Shaping a nanobody against a bacterial phosphoribosyltransferase domain

The starting nanobody lays CDR2, CDR3 and part of its framework against a largely hydrophobic surface of a bacterial phosphoribosyltransferase domain-containing protein. Nothing here is tested at the bench: all structures and effects on binding are computed.

Target sequence: MNNLFQHKKFTLHSVGVSNFKIECDAITEEDYKTLAKIISKKYKFKEVYGVPRGGVPFENALKEFKSNDNNNLLIVDDVLTTGNSMQEAKIKFQDKQYDNVFGVVVFSRGDSPNWIKCVFQLDKFFRENV

Starting nanobody: QVQLVESGGGSVQAGGSLRLSCVASGDFNGRYIVGWFRQAPGKEREGVAALIAIFGVTYYADSVKGRFTVSLDNAKNTVYLQMNSLKPEDTALYYCAARELSFTLGGYPDGKKYWGQGTQVTVSA

The two are predicted to dock like this:
């Protein structure tokens, strides 16, 4: 049985979020394939870009769902922290003149720009009682 | 569909330790976020710790970070809260809660949260 329990630690992906700890190497290729199927039902994209390093496995799973009947860019990462890496990626591609640029991350605390959606907002599990 | 039963509460002096257990039963074949909440007298219920086992993700309130550890025993369908270095302000009724993971983009989960009955923790000075 694969035990996914994690000891408490901080990673570079969690810098700047004081009580937010994620062990992203527990997300498998099969998990990303499942996420890619879900995302492809909601977004059409001509191109996908995974923010290095954490976003690369997510990009790889999404590549098979690209389509040419649109001019959209999908930018992905595993964890949203400050959003700086996602914003830098958006700026990197601004001269390509995509019609829409969408952001998707797997985890966030819930603080995200409007153009970035997350699959799991961890603090919402706590916030429903407030 | 899911039932949660807490145990392991009790009285302890400050600096002591307790281990809470939350046994899950019922139709428990989905993917879940599981966690612990607490409610002190006269206060609102607050989140303490949470676990998404399939991803190995944990999340802690600032007030318990470094003192409490959430963990899972998959063979027993049991979530634990190890509470160390207990303080009088940790005195509360502790609840286990679970929600089925929803792959809902936009960040707001749609699933119902299931609650246990609560187990009392009392920390004396």
């Amino acid at each position: 049985m694969n035990n996914l329990f994690q000891h408490k630690k901080f990673t570079l992906h969690s810098v700047g979020v004081s009580n937010f700890k994620i062990e992203c190497d527990a997300i498998t290729e099969e998990d990303y394939k499942t996420l890619a199927k879900i995302i492809s039902k909601k977004y059409k994209f001509k191109e996908v870009y995974g923010v290095p390093r954490g976003g690369v496995p997510f990009e790889n799973a999404l590549k098979e769902f690209k389509s040419n009947d649109n001019n959209n860019l999908l930018i992905v990462d595993d964890v949203l922290t400050t959003g700086n890496s996602m914003q830098e990626a958006k700026i990197k591609f601004q001269d390509k003149q995509y019609d829409n640029v969408f952001g998707v991350v797997v985890f966030s605390r819930g603080d995200s720009p409007n153009w970035i959606k997350c699959v799991f907002q961890l603090d919402k599990f706590f916030r429903e009682n407030v | 569909q899911v039932q949660l039963v807490e145990s392991g509460g009790g009285s302890v002096q400050a600096g002591g330790s307790l281990r809470l257990s939350c046994v899950a039963s019922g139709d428990f074949n989905g993917r879940y976020i599981v966690g612990w909440f607490r409610q002190a007298p006269g206060k609102e219920r607050e989140g303490v710790a949470a676990l998404i086992a399939i991803f190995g993700v944990t999340y802690y309130a600032d007030s318990v970070k470094g003192r409490f550890t959430v963990s899972l025993d998959n063979a027993k369908n049991t979530v634990y809260l190890q509470m160390n270095s207990l303080k009088p302000e940790d005195t509360a009724l502790y609840y286990c809660a679970a929600r089925e993971l929803s792959f809902t983009l936009g960040g707001y989960p749609d699933g119902k949260k299931y609650w246990g009955q609560g187990t009392q923790v009392t920390v004396s000075a």

Numbering runs sequentially along each chain, without an antibody scheme. Binder I33, F37 and A50 gather around target F125, binder F55 and F103 meet target F120, and binder Y59 lies against target F20 and F126. Each candidate adds mutations to the parent, the best binder so far, and is discarded unless it improves on it.

What happens with S102N and G106Y? Both sit in CDR3, where S102 grazes target V119 and F120, and G106 grazes target K117, C118, Q121 and K124.

Prediction: binding weakens, and the start remains the parent. No reliable pose emerges, so contacts cannot explain the loss.

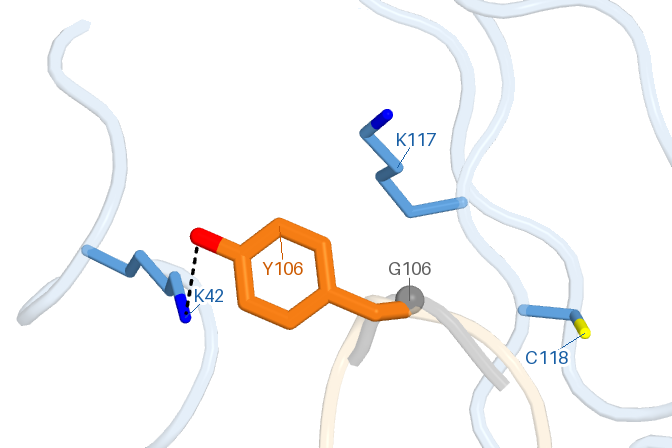
G106Y is shown with target K42, K117 and C118, with the old side chain gray, the new one orange and target residues blue. These views use one predicted model apiece and draw its polar contacts as dashes; some don't hold up in repeat predictions, and the text doesn't count them.

How do F55W, S102E, F103W and G106D fare? In CDR2, F55 rests against target D31, F107 and F120. In CDR3, F103 meets target L35, I38 and F120, while S102 and G106 make only glancing contact.

Prediction: the set is expected to strengthen binding and becomes the parent. W55 reaches target A26 and I27 and hydrogen-bonds to D31, W103 adds target D31, T34 and V119, and the D106 backbone bonds to target K124. Tryptophan offers a broader ring and a hydrogen-bond donor, plausibly suiting a hydrophobic patch with an acidic edge, though no mutation is isolated.

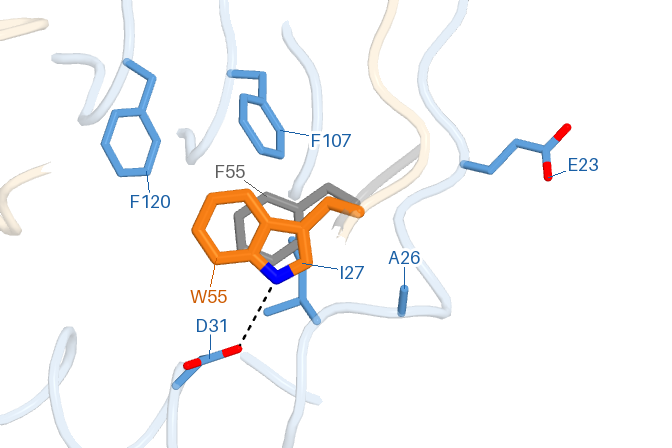
F55W is shown with target E23, A26, I27, D31, F107 and F120.

What follows from A53I and I54R in CDR2? A53 touches target F5, and I54 touches target Q6.

Prediction: the pair is predicted to strengthen binding and is kept. I53 finds no lasting partner, but R54 forms a salt bridge with target D31, taking over from binder R31. Binder I52 gains target F107. These gains may outweigh the contacts lost around target L4 to Q6.

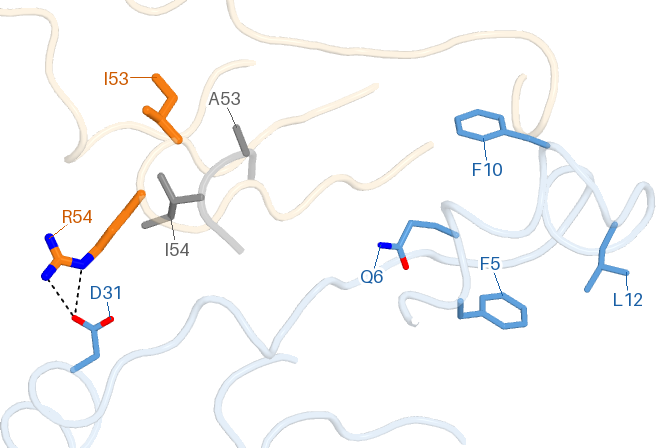
I54R and A53I are shown with target F5, Q6, F10, L12 and D31.

What do T104A and K112Y do in CDR3? T104 brushes target C118 and V119, and K112 brushes target V130.

Prediction: modelled binding strengthens, giving a new parent. The pose shifts, and Y112 lies against target F125, hydrogen-bonds to its backbone and pairs backbone to backbone with target E128. A104 stays peripheral, so the tyrosine, with both a ring and a hydroxyl, is the likelier contributor.

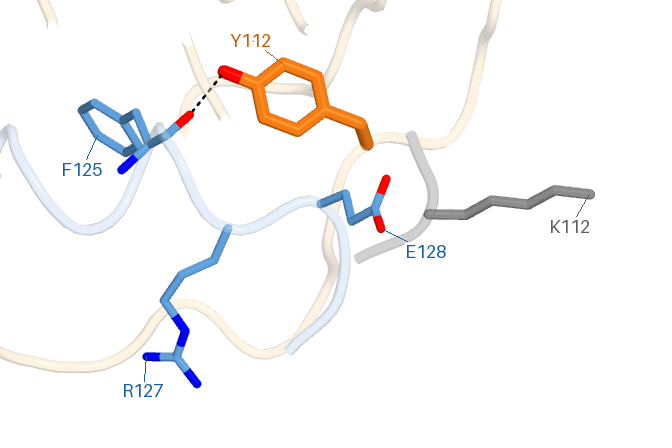
K112Y is shown with target F125, R127 and E128.

What about A50D in CDR2 with G111N in CDR3? A50 now only skims target F125 and F126, and G111 skims target E128 through V130.

Prediction: this pair is predicted to weaken binding greatly. D50 presses against target F125, the pose moves, and binder Y112 loses its bond to that residue's backbone. Placing a carboxylate against a phenyl ring is probably costly, and replacing glycine may also strain the loop.

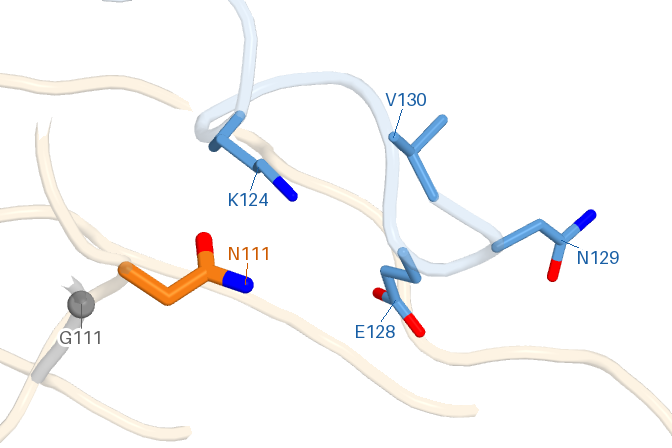
G111N is shown with target K124, E128, N129 and V130.

How does CDR3 respond to D106I and D110F? D106 has no stable target partner in this parent, and D110 just reaches target V130.

Prediction: weaker binding is expected. I106 only grazes target K42, F110 only grazes target V130, and binder W103 loses target F120. The new hydrophobic groups seem to find little to bury themselves against.

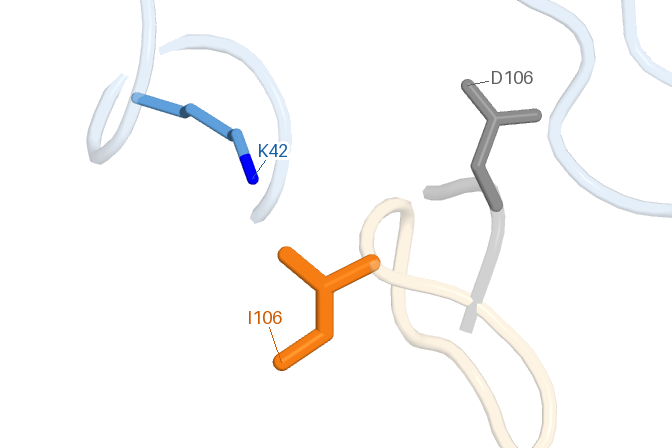
D106I is shown with target K42.

What comes of W55K, T58H and Y59H in CDR2, plus Y112M? W55 covers the patch around target D31 and F120, and T58 pairs with the backbone of target K21. Y59 spans target N19, F20, R109, L122, D123 and F126, while Y112 holds target F125 and E128.

Prediction: computed binding weakens sharply. There is no trustworthy pose to inspect, but replacing three well-engaged aromatic residues at once is a plausible cause.

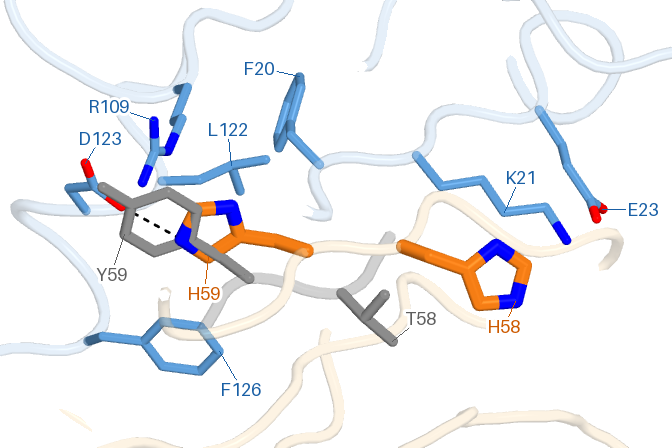
Y59H and T58H are shown with target F20, K21, E23, R109, L122, D123 and F126.

What is the effect of Y59W and Y112F? Both keep a ring, at the site beside target F20 and F126 and the site beside target F125 respectively.

Prediction: the pair is predicted to weaken binding severely. In a shifted pose, W59 hydrogen-bonds to target D123 but gives up N19, F20 and R109. F112 touches target F126 and loses both hydrogen bonds, and framework R45 loses its salt bridge to target E128. Tyrosine's shape or hydroxyl apparently matters at one or both sites.

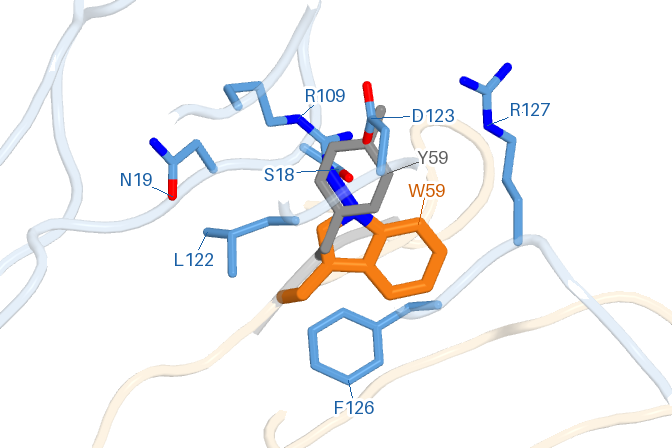
Y59W is shown with target S18, N19, R109, L122, D123, F126 and R127.

Where do N29S in CDR1 and P109R in CDR3 lead? N29 makes no sustained target contact, and P109 lightly touches target V130.

Prediction: modelled binding strengthens, and both mutations carry forward. Neither residue gains a partner, although framework F37 picks up target R127. The contacts do little to explain this result.

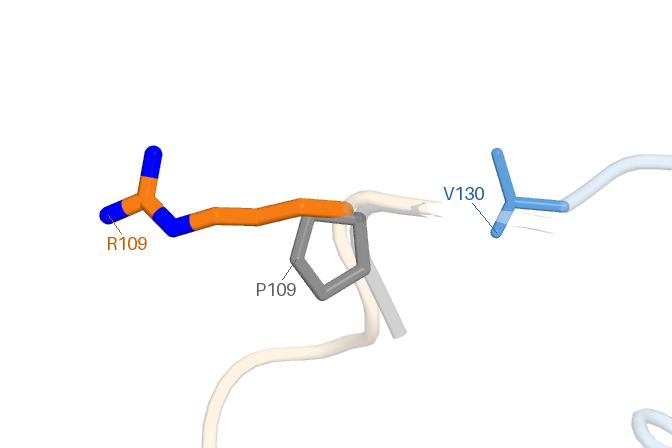
P109R is shown with target V130.

How do I52S and W55F in CDR2 combine with L101G and W103F in CDR3? I52 leans on target F125, and the other three all touch target F120, with both tryptophans also reaching target D31.

Prediction: together they are expected to weaken binding substantially. The pose changes, with F55 turning toward target L4 and F5. S52 and G101 touch little or nothing, F103 drops target D31, T34 and L35, and binder R54 loses its salt bridge. Shrinking four side chains probably leaves this surface underfilled.

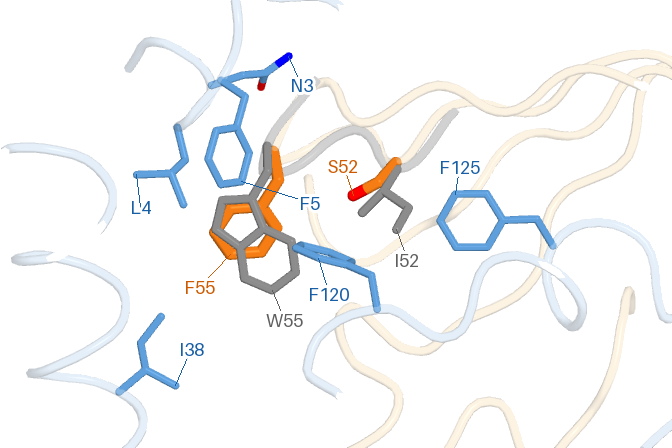
W55F and I52S are shown with target N3, L4, F5, I38, F120 and F125.

What happens with I33V, A50I, Y59I and Y112L? I33, in CDR1, contacts target F125, and A50 skims F125 and F126. Y59 stretches from target N19 to F126, and Y112 lies along target F125, R127 and E128.

Prediction: a large weakening of binding is predicted. V33 keeps target F125, and I50 meets both phenylalanines. However, I59 retains only target F20, L122 and F126, and L112 makes faint contact without hydrogen bonds. The missing tyrosines are the likelier cause.

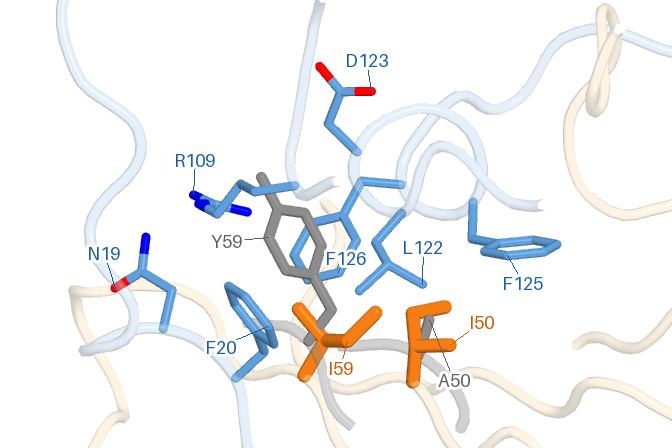
Y59I and A50I are shown with target N19, F20, R109, L122, D123, F125 and F126.

What do R99Q and G111S bring to CDR3? R99 lies against target F125, and G111 skims the target's last three residues.

Prediction: binding weakens in the model. S111 gains target N129, but Q99 hardly reaches F125, and binder Y108 loses its bonds to the target backbone. Arginine's reach or glycine's flexibility may help seat the loop.

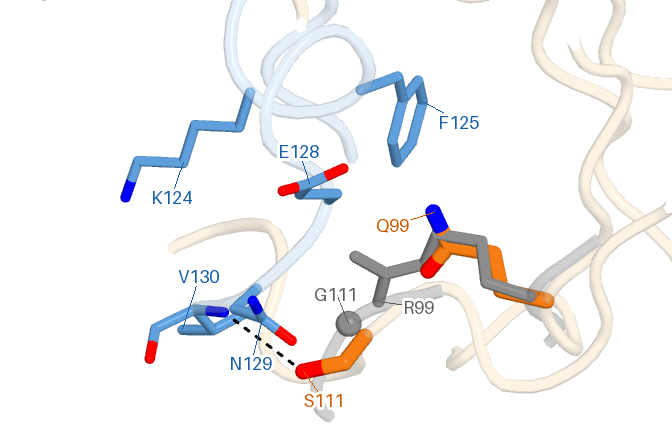
G111S and R99Q are shown with target K124, F125, E128, N129 and V130.

How about V57I with Y112R? V57, in CDR2, nestles against target I22, F107 and L122, while Y112 bonds to target F125 and E128.

Prediction: these are predicted to weaken binding markedly. The pose shifts, and I57 keeps target I22 and F107. R112 finds no steady partner despite the acidic target E128 nearby, which suggests that charge cannot replace the tyrosine's fit.

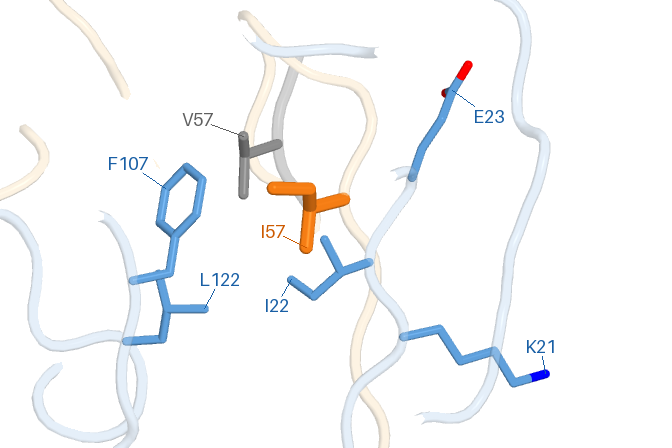
V57I is shown with target K21, I22, E23, F107 and L122.

What results from Y108V and Y112N? In CDR3, Y108 hydrogen-bonds to the backbone of target V119 and Q121 and rests on K124 and F125. Y112 also flanks target F125.

Prediction: far weaker binding is expected. Neither replacement holds a target contact, and framework F37 loses target R127 and E128. The shorter side chains probably cannot span the gap.

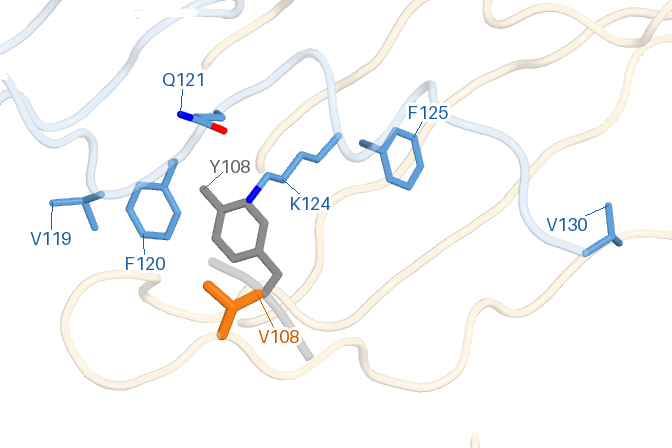
Y108V is shown with target V119, F120, Q121, K124, F125 and V130.

What is the outcome of A50V and D110N? A50 is in slight contact with target F125 and F126, as D110 is with target V130.

Prediction: the pair is predicted to strengthen binding and becomes the parent. V50 settles against both rings, apparently filling space that alanine leaves open. N110 stays marginal, though removing a negative charge near target E128 could also help.

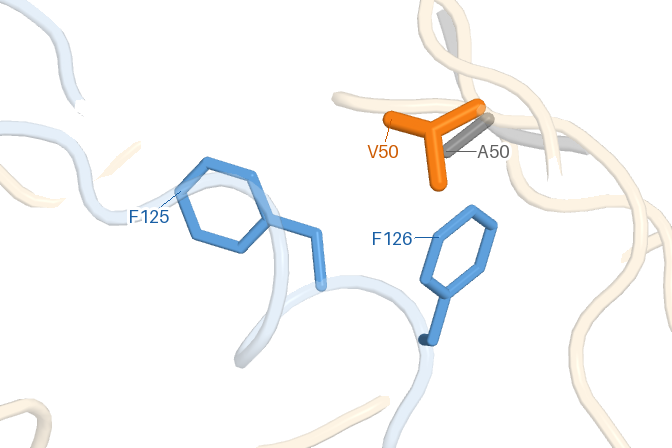
A50V is shown with target F125 and F126.

How do Y108F and Y112L fare? Y108 bonds to the backbone of target V119 and Q121, and Y112 to that of target F125 and E128.

Prediction: computed binding weakens greatly, so the parent stands. F108, lacking the hydroxyl, loses its bonds and touches target F120 instead, while L112 moves to target N129. Hydrophobic bulk alone seems insufficient at these sites.

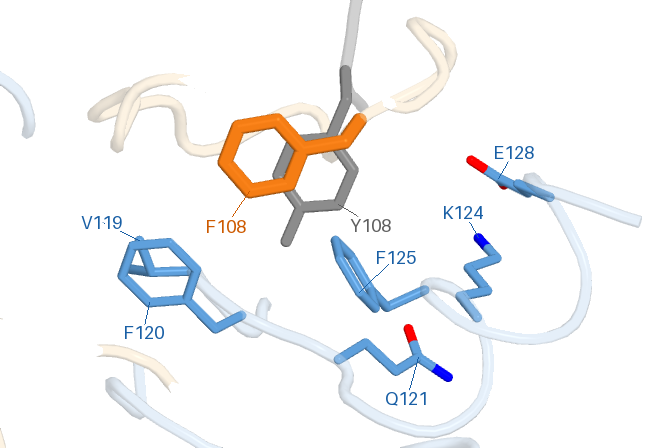
Y108F is shown with target V119, F120, Q121, K124, F125 and E128.

The best design is the candidate that adds A50V and D110N. It is predicted to bind far more strongly than the start, with a confidently modelled interface.

Final nanobody: QVQLVESGGGSVQAGGSLRLSCVASGDFSGRYIVGWFRQAPGKEREGVAVLIIRWGVTYYADSVKGRFTVSLDNAKNTVYLQMNSLKPEDTALYYCAARELEWALDGYRNGYKYWGQGTQVTVSA

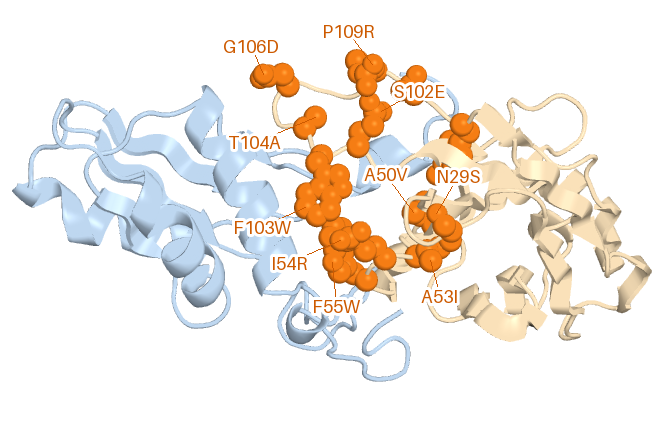
The whole final complex is shown with the target pale blue, the binder pale orange and side chains that differ from the start as orange spheres.

The predictions favor broad hydrophobic coverage secured by hydrogen bonds. Around target F120 and D31, that means tryptophans at binder positions 55 and 103, with L101 alongside and R54 supplying a salt bridge. Target F125 and F126 suit nonpolar neighbors such as binder I33, F37, V50 and I52, along with the long side chain of R99. Binder Y59 covers target F20, L122 and F126, while Y108 and Y112 bond to the target backbone. Further salt bridges join binder R45, D62 and D106 to target E128, R109 and K42 respectively.

The predictions argue against replacing those three tyrosines, shrinking the residues around target F120, putting an acid at position 50, adding hydrophobic bulk at 106 and 110, or giving up G111. Because every candidate changes several residues together, each single-position preference remains an inference.